# An antibody Fv against a YgiT-type zinc finger protein

The target is a YgiT-type zinc finger domain-containing protein from Halanaerobium, possibly a single domain of it: MRNFCPECRKEVEYHIEKSVEKKEVRGLEFEYEAERAYCNECGSEIFIPELHDQNLKRIDKAYRDGDSPAHF

The starting binder is an antibody Fv: VH: EVQLVESGGGLVQPGGSLRLSCSASGFTFSDYYMHWVRQVPGKGLVWISFTSNDGDETAYADSVRGRFIISRDNAKNTLYLEMNNLRGEDTAVYYCARQGLALEDWGQGTLVTVSS VL: DIQLTQSPDSLAVSLGERATINCKSSQSIYSNAFFQNFINWYQQRPGQPPRLLIHWITFRASGVPDRFSGSGFGTDFTLTITSLQAEDVAIYYCQQADESSDTFGQGTKLEIK

Here is the predicted structure of the unmutated complex.
Amino acid sequence: MRNFCPECRKEVEYHIEKSVEKKEVRGLEFEYEAERAYCNECGSEIFIPELHDQNLKRIDKAYRDGDSPAHF
Amino acid sequence: EVQLVESGGGLVQPGGSLRLSCSASGFTFSDYYMHWVRQVPGKGLVWISFTSNDGDETAYADSVRGRFIISRDNAKNTLYLEMNNLRGEDTAVYYCARQGLALEDWGQGTLVTVSS
Amino acid sequence: DIQLTQSPDSLAVSLGERATINCKSSQSIYSNAFFQNFINWYQQRPGQPPRLLIHWITFRASGVPDRFSGSGFGTDFTLTITSLQAEDVAIYYCQQADESSDTFGQGTKLEIK
Repeated sequence: MRNFCPECRKEVEYHIEKSVEKKEVRGLEFEYEAERAYCNECGSEIFIPELHDQNLKRIDKAYRDGDSPAHF
Repeated sequence: EVQLVESGGGLVQPGGSLRLSCSASGFTFSDYYMHWVRQVPGKGLVWISFTSNDGDETAYADSVRGRFIISRDNAKNTLYLEMNNLRGEDTAVYYCARQGLALEDWGQGTLVTVSS
Repeated sequence: DIQLTQSPDSLAVSLGERATINCKSSQSIYSNAFFQNFINWYQQRPGQPPRLLIHWITFRASGVPDRFSGSGFGTDFTLTITSLQAEDVAIYYCQQADESSDTFGQGTKLEIK
């Protein structure tokens, strides 16, 4: 997979890493499996809009499934 | 069922003070940020203030900063807005709202009229 | 301060047709450091308090029919209502939140033609 890397200032190969992340929004805490893209050359995170939107969907699902401490 | 009931509105003269209350039920009040939002009759929504779960963090719109004080009493499930040095432009319906990912629940509002 | 500008100020649409309401933010919402996609949409029917329709650009609130949908990117956001019904007569507001403030658009009045 290829995308522009701001640190390398060129098109690079990248990979996706999965990790469980915590997000806090105005006192509401969520845990979700985040997917983030990293440059294979320098290791910097690369912003990919589609991947960002997928992470938002995972947070929204966590909220709706009652994983949020504030919703029930 | 989530319920928010505002009270304390009424007629007040410019320079006067008024304290609004919002009684909350149907949820764990201390788990949520709470907001005040106002609406001049026939006009749009204007955000006023929020306070955090425990009340330690507050924020205000510039138009009310230094005049309005948001507070909460979690033991009484009540949100407050102390309004001081009221002006004609503060005339509005005042809504209490509960923060979820957005402003998920709203009260019916209480009318404040500031008139000479 | 963030400014939100809605367009049009009002529109009239026939029953069963599609309504489109736009909201433009003075600041980009897609920030790499933040999940700052907090354009939210509210419906206010005559004589009622506001009701949350959509949070975070695209996610329908509980109980909101799927004829309501949101979209957008950057500074330009859209609320779409398909199969318009008489109960959809209302004023619609977009709203953006950040760490220390909230801002509403000026509202868009939707009427049945």

Binder residues carry H: for the heavy chain or L: for the light chain, and are numbered sequentially along each chain, not by an antibody scheme. Residues without a prefix belong to the target. All structures and outcomes here are predictions from a structural model, unverified by measurement.

The starting site joins a loop to a helix. In the loop, Arg26 lies against H:Tyr33 and H:Phe50, hydrogen-bonds with H:Gln99 and forms a salt bridge with L:Asp102. Along the helix, L:Trp56 and L:Phe59 cover Leu56, L:His55 hydrogen-bonds to Asp60, and H:Leu101 rests on Tyr63. Each step is compared with the reference, the best design up to that point.

## The heavy-chain loops and the light-chain rim

Step 1 changes H:tyrosine 32 to phenylalanine and L:arginine 60 to lysine, and predicted binding stays about level. Without its hydroxyl, the CDR-H1 ring still packs against Leu28 and also reaches Ala70. L:Lys60 makes a backbone hydrogen bond with Arg64, which the arginine only grazes, and L:Phe35 settles against Val25. Both substitutions preserve the character of the side chain, and the added contacts bring no clear benefit. The starting design remains the reference.

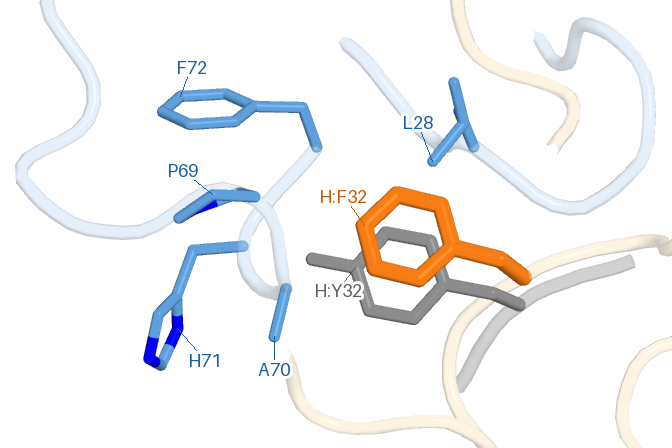
H:tyrosine 32 to phenylalanine near Leu28 and Ala70, with the old side chain in gray, the new one in orange and target residues in blue. The close-ups each come from a single predicted structure, whose polar contacts are dashed; some don't hold up in repeat predictions, and the text doesn't count them.

In step 2, L:asparagine 32 to threonine and L:arginine 60 to glutamate leave predicted binding essentially unchanged. Neither residue at L:32, in CDR-L1, has a steady hold on the target. At L:60, in CDR-L2, glutamate skims Arg64 just as arginine does. Reversing a charge beside a target arginine might be expected to matter, so this position is probably too exposed to solvent for its charge to count. Neither substitution is kept.

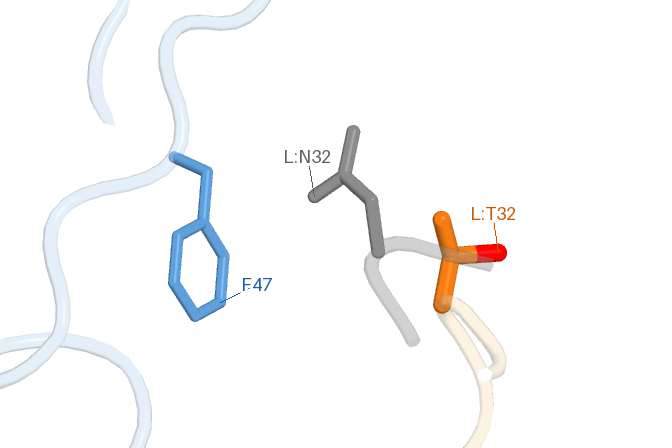
L:asparagine 32 to threonine, shown with Phe47.

Step 3 combines H:tyrosine 33 to arginine with H:glycine 100 to tryptophan, and is predicted to weaken binding. The model finds no convincing pose, so the new contacts are unknown. In the reference, H:Tyr33 lies against Arg26 and Gly27, while H:Gly100 sits just within reach of Leu28 and Tyr63. A positive charge beside Arg26 could repel it, and an indole in place of glycine could crowd CDR-H3. Either may be responsible, and both are dropped.

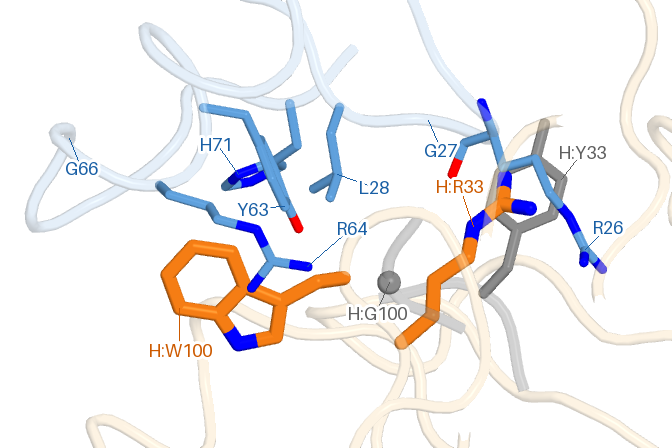
H:tyrosine 33 to arginine and H:glycine 100 to tryptophan, with Arg26, Gly27, Leu28 and Tyr63.

## CDR-L1 and the neighboring heavy-chain contacts

Step 4, H:aspartate 31 to tryptophan with L:phenylalanine 35 to proline, is predicted to strengthen binding. The tryptophan in CDR-H1 only brushes Leu28, as the aspartate does. The visible change is in CDR-L1, where proline packs against Lys23 and Val25 from a position that previously has no stable contact, and L:Ser31 gains a backbone hydrogen bond with His52. Proline restricts the backbone and may hold the loop against the target, though the paired substitutions cannot be credited separately. This design becomes the reference.

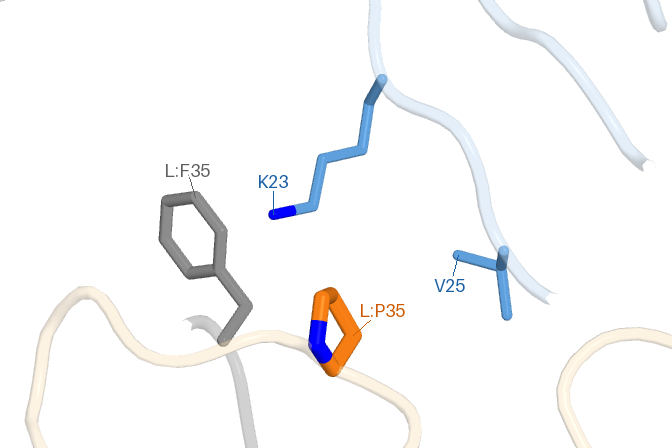
L:phenylalanine 35 to proline beside Lys23 and Val25, with the earlier binder overlaid on the new pose.

For step 5, the lone substitution L:alanine 33 to glycine is predicted to strengthen binding. Alanine has no steady contact, and glycine itself hardly meets Phe47, but its surroundings rearrange. L:Phe34 now packs against Glu45 and Phe47, H:Trp31 reaches Phe72, and the L:Ser31 bond with His52 disappears. Glycine allows backbone angles that alanine disfavors, which plausibly lets CDR-L1 present its neighboring ring to the target. The glycine is carried forward.

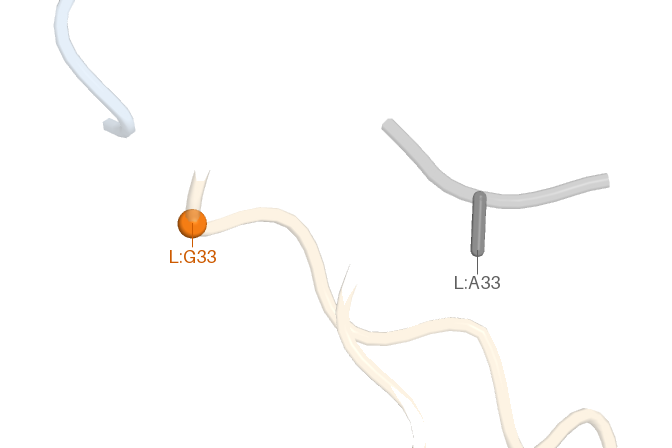
L:alanine 33 to glycine, with the earlier binder overlaid on the new pose and no target residue near enough to draw.

Step 6 shortens H:leucine 101 to valine, which is predicted to weaken binding. From CDR-H3, leucine reaches a hydrophobic patch made of Val25, Phe30 and Tyr63. Valine keeps the aromatic partners but falls short of Val25. Elsewhere, L:Pro35 loses its packing on Phe47, and L:Trp56 loses Leu56. Hydrophobicity alone seems insufficient here: the extra reach of leucine probably helps seat the whole Fv. Leucine stays.

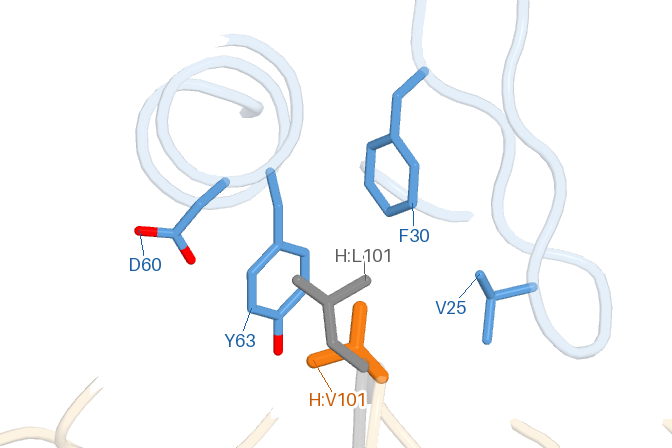
H:leucine 101 to valine among Val25, Phe30 and Tyr63.

With L:phenylalanine 34 to tyrosine and L:glutamine 36 to glutamate, step 7 is predicted to strengthen binding. The tyrosine retains the packing on Glu45 and Phe47, extends it to Arg36 and His52, and hydrogen-bonds to Arg36 and Glu45. A hydroxyl can both donate and accept hydrogen bonds, which suits these oppositely charged residues. L:Glu36 forms a salt bridge with Lys23, where glutamine has no lasting partner. L:Trp56 also picks up Lys23, while H:Trp31 leaves Phe72. Either substitution could contribute, and both enter the reference.

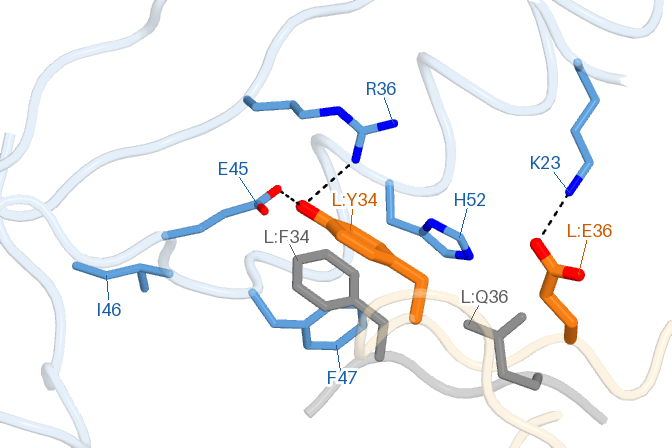
L:phenylalanine 34 to tyrosine and L:glutamine 36 to glutamate, with Lys23, Arg36, Glu45, Phe47 and His52.

## The CDR3 loops around Arg26 and Tyr63

Step 8 introduces H:glutamine 99 to aspartate and L:serine 101 to glutamate, a pair predicted to weaken binding greatly. Aspartate trades the glutamine's hydrogen bond to Arg26 for a salt bridge, while L:Glu101 loses the backbone hydrogen bond that serine makes with that arginine. Packing also disappears between L:Tyr34 and Arg36, L:Trp56 and Lys23, and L:Phe73 and Phe47. Since L:Asp102 already pairs with Arg26, further carboxylates may repel one another and cost more to desolvate than they return. The reference is unchanged.

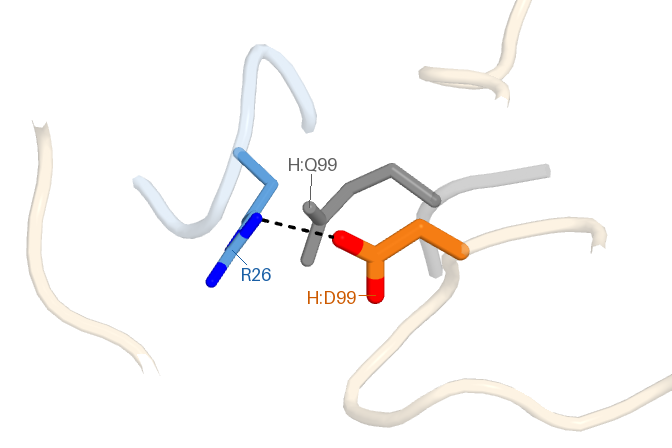
H:glutamine 99 to aspartate beside Arg26.

In step 9, H:tyrosine 32 to alanine together with H:glutamine 99 to arginine is predicted to weaken binding severely. No reliable pose emerges, so any explanation rests on the old contacts. Alanine removes the ring that covers Leu28, and arginine puts a long, positive side chain where glutamine hydrogen-bonds to Arg26. Lost packing and charge repulsion are both plausible, and the pair is discarded.

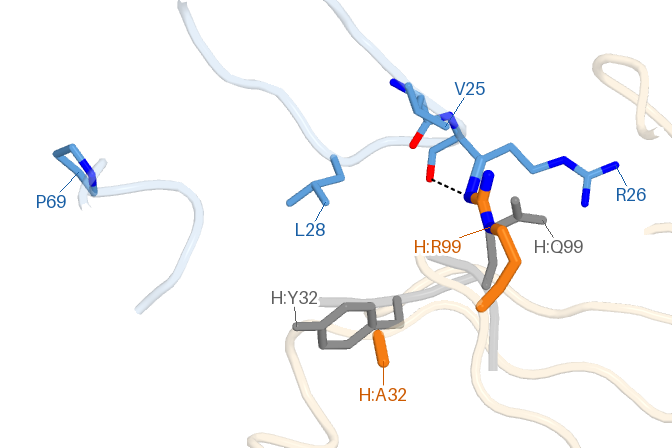
H:tyrosine 32 to alanine and H:glutamine 99 to arginine, with Val25, Arg26, Leu28 and Pro69.

Step 10 changes H:glutamate 104 to alanine and L:serine 100 to asparagine, and is predicted to strengthen binding. The glutamate packs against Tyr63 and hydrogen-bonds to it, whereas alanine makes only glancing contact. Neither residue at L:100 engages the target steadily. H:Trp31 also loses packing on His71, and L:Phe73 on Phe47. The contacts do not explain the gain, although shedding a partly buried charge is one possibility. Both substitutions join the reference.

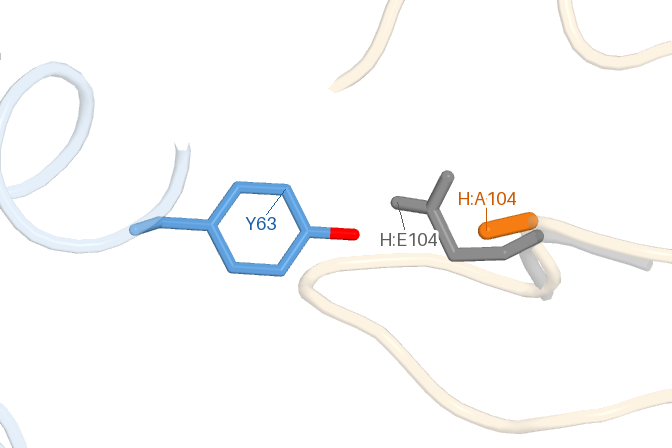
H:glutamate 104 to alanine beside Tyr63.

## The light-chain loops along the helix and its flanks

Step 11, L:phenylalanine 59 to glutamine, is predicted to weaken binding. The CDR-L2 ring spans Leu56, Lys57 and Asp60 on the helix, but glutamine holds only Asp60. Renewed packing between L:Phe73 and Phe47 does not compensate. A flexible, polar side chain seems a poor cover for the leucine and the aliphatic part of the lysine, and phenylalanine is retained.

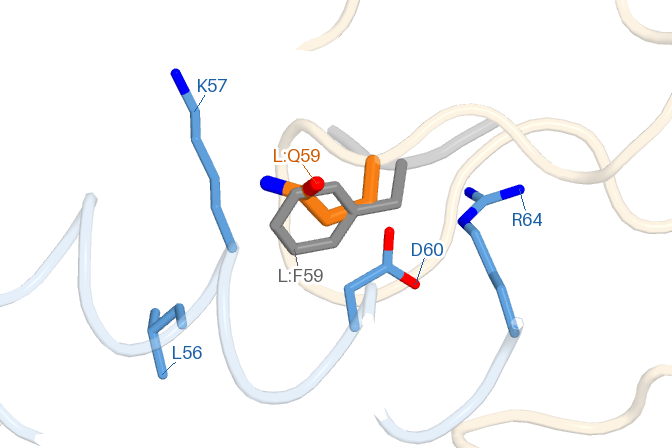
L:phenylalanine 59 to glutamine, facing Leu56, Lys57 and Asp60.

Step 12 makes L:serine 62 to glutamine and L:serine 101 to asparagine, with little effect on predicted binding. Position L:62 stays at the fringe of Arg64. Asparagine at L:101 preserves the backbone hydrogen bond with Arg26, unlike the glutamate of step 8, suggesting that a small, neutral polar residue suffices. H:Tyr32 gains packing on Pro69 and L:Pro35 a backbone hydrogen bond with His52, without a clear benefit. Neither substitution is adopted.

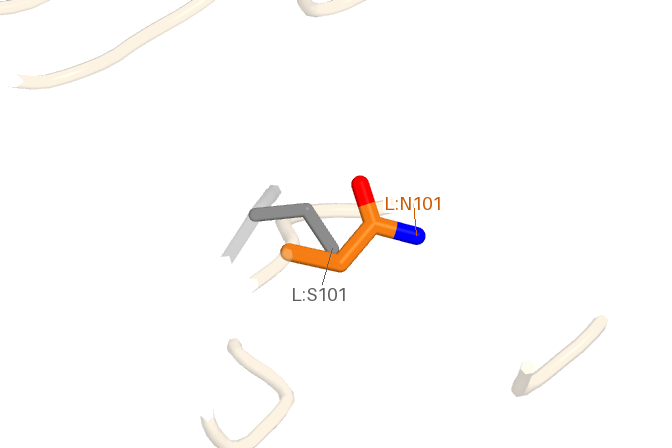
L:serine 101 to asparagine, with no target residue near enough to draw.

In step 13, L:tyrosine 34 to asparagine and L:aspartate 98 to glutamate are predicted to weaken binding sharply. L:Glu98 keeps the backbone hydrogen bond with Arg26. Asparagine, however, gives up all the tyrosine's contacts with Arg36, Glu45, Phe47 and His52, and merely grazes Lys23. L:Pro35 comes away from His52, and L:His55 from Tyr63. The missing ring is the likelier cause, since a short amide cannot span that surface, but this step does not isolate it. The reference stands.

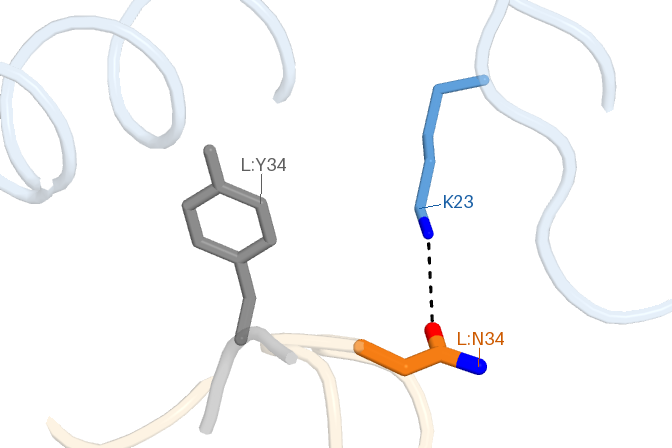
L:tyrosine 34 to asparagine near Lys23, with the earlier binder overlaid on the new pose.

Step 14 enlarges L:phenylalanine 59 to tryptophan and is predicted to weaken binding greatly. The indole still packs against Lys57 and Asp60, but it loses Leu56, as glutamine does. An aromatic side chain is therefore not enough, and the larger ring probably cannot sit at the angle needed to cover the leucine. That lost contact alone does not explain why the penalty exceeds glutamine's. Phenylalanine stays.

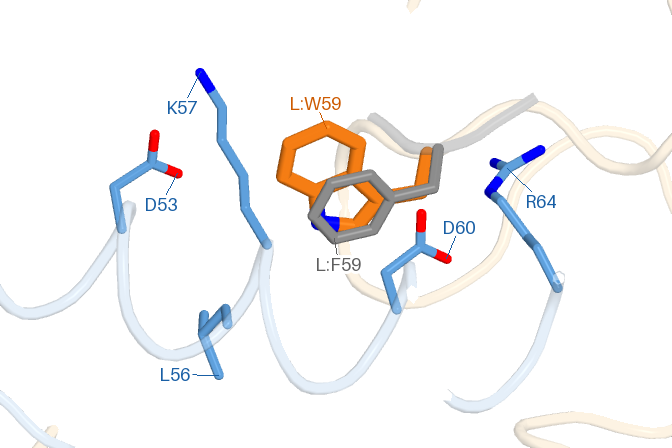
L:phenylalanine 59 to tryptophan along the helix bearing Leu56, Lys57 and Asp60.

Step 15 pairs L:proline 35 to leucine with L:phenylalanine 59 to asparagine, and is predicted to weaken binding by a wide margin. In the reference, the proline now rests on Phe47 and His52. Leucine keeps only His52, and neighboring L:Tyr34 loses its hydrogen bonds to Arg36 and Glu45 along with its packing on Phe47, a residue that L:Phe73 now contacts. L:Asn59 retains Asp60 and hydrogen-bonds to the backbone of Leu56, but no longer packs on Leu56 or Lys57. A loosened CDR-L1 and an uncovered helix may both contribute. Neither substitution is kept.

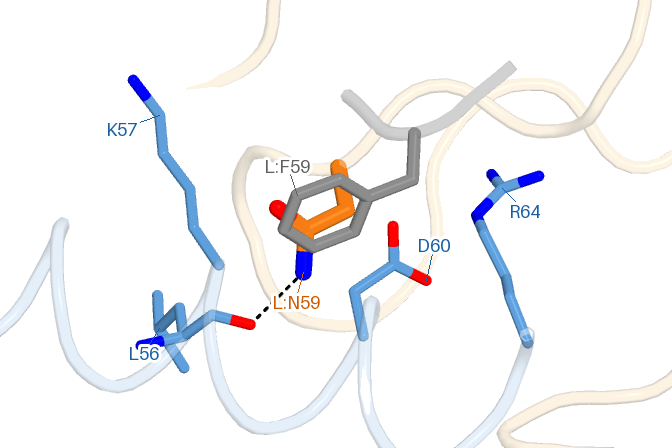
L:phenylalanine 59 to asparagine, with Leu56, Lys57 and Asp60.

Step 16, L:alanine 97 to serine, leaves predicted binding about the same. Both side chains lie at the margin of Arg26, and the added hydroxyl finds no steady partner on the target. The reference keeps alanine.

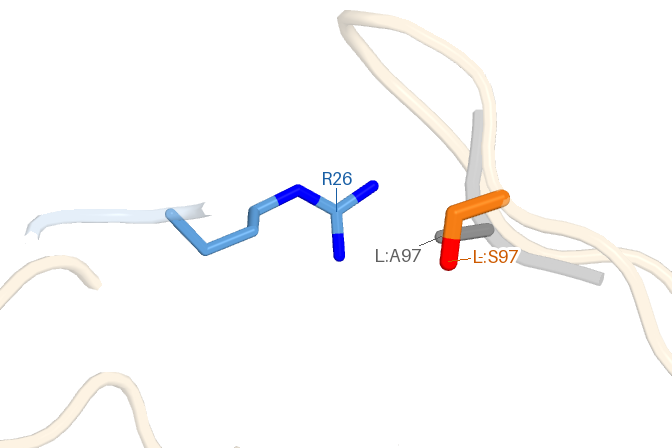
L:alanine 97 to serine near Arg26.

## The resulting interface

The best design overall is the reference set in step 10: VH: EVQLVESGGGLVQPGGSLRLSCSASGFTFSWYYMHWVRQVPGKGLVWISFTSNDGDETAYADSVRGRFIISRDNAKNTLYLEMNNLRGEDTAVYYCARQGLALADWGQGTLVTVSS VL: DIQLTQSPDSLAVSLGERATINCKSSQSIYSNGYPENFINWYQQRPGQPPRLLIHWITFRASGVPDRFSGSGFGTDFTLTITSLQAEDVAIYYCQQADENSDTFGQGTKLEIK

It carries H:Trp31, H:Ala104, L:Gly33, L:Tyr34, L:Pro35, L:Glu36 and L:Asn100. Together these substitutions are predicted to strengthen binding greatly over the start, although the modelled interface is only moderately confident. In that model H:Trp31 lies against Ser68 and Pro69, and H:Tyr32 adds a hydrogen bond to the backbone of Asp67.

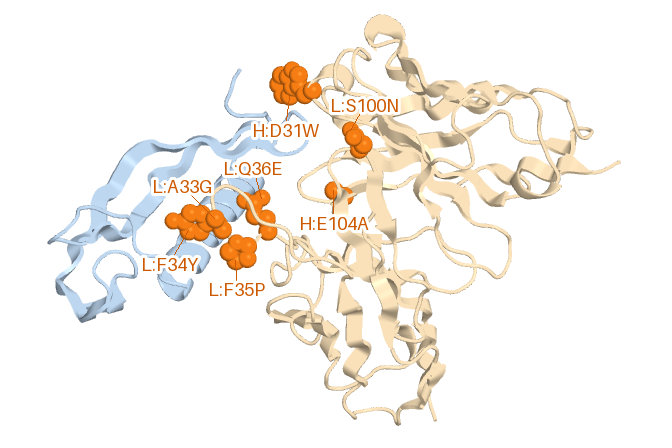
The whole final complex, with the target in pale blue, the binder in pale orange and side chains that differ from the start as orange spheres.

Around Arg26, the predictions favor the starting arrangement: aromatic rings at H:33 and H:50, neutral glutamine at H:99, the L:Asp102 salt bridge, and serine or asparagine at L:101. Designs that add charge of either sign here fare worse, though always with two substitutions at once.

On the hydrophobic surfaces, the predictions favor a close fit: a ring at H:32 over Leu28, leucine at H:101 reaching Val25, Phe30 and Tyr63, and phenylalanine at L:59 covering Leu56 beside L:Trp56. Shortening H:101 to valine, or making L:59 polar or bulkier, is best avoided.

In CDR-L1, they favor glycine at L:33 and proline at L:35 flanking a tyrosine that bridges Arg36 and Glu45, followed by a glutamate for Lys23. Designs that replace this tyrosine with asparagine or this proline with leucine, each alongside another substitution, fare much worse. The peripheral positions L:32, L:60, L:62 and L:97 appear tolerant, with little predicted gain from the substitutions tried.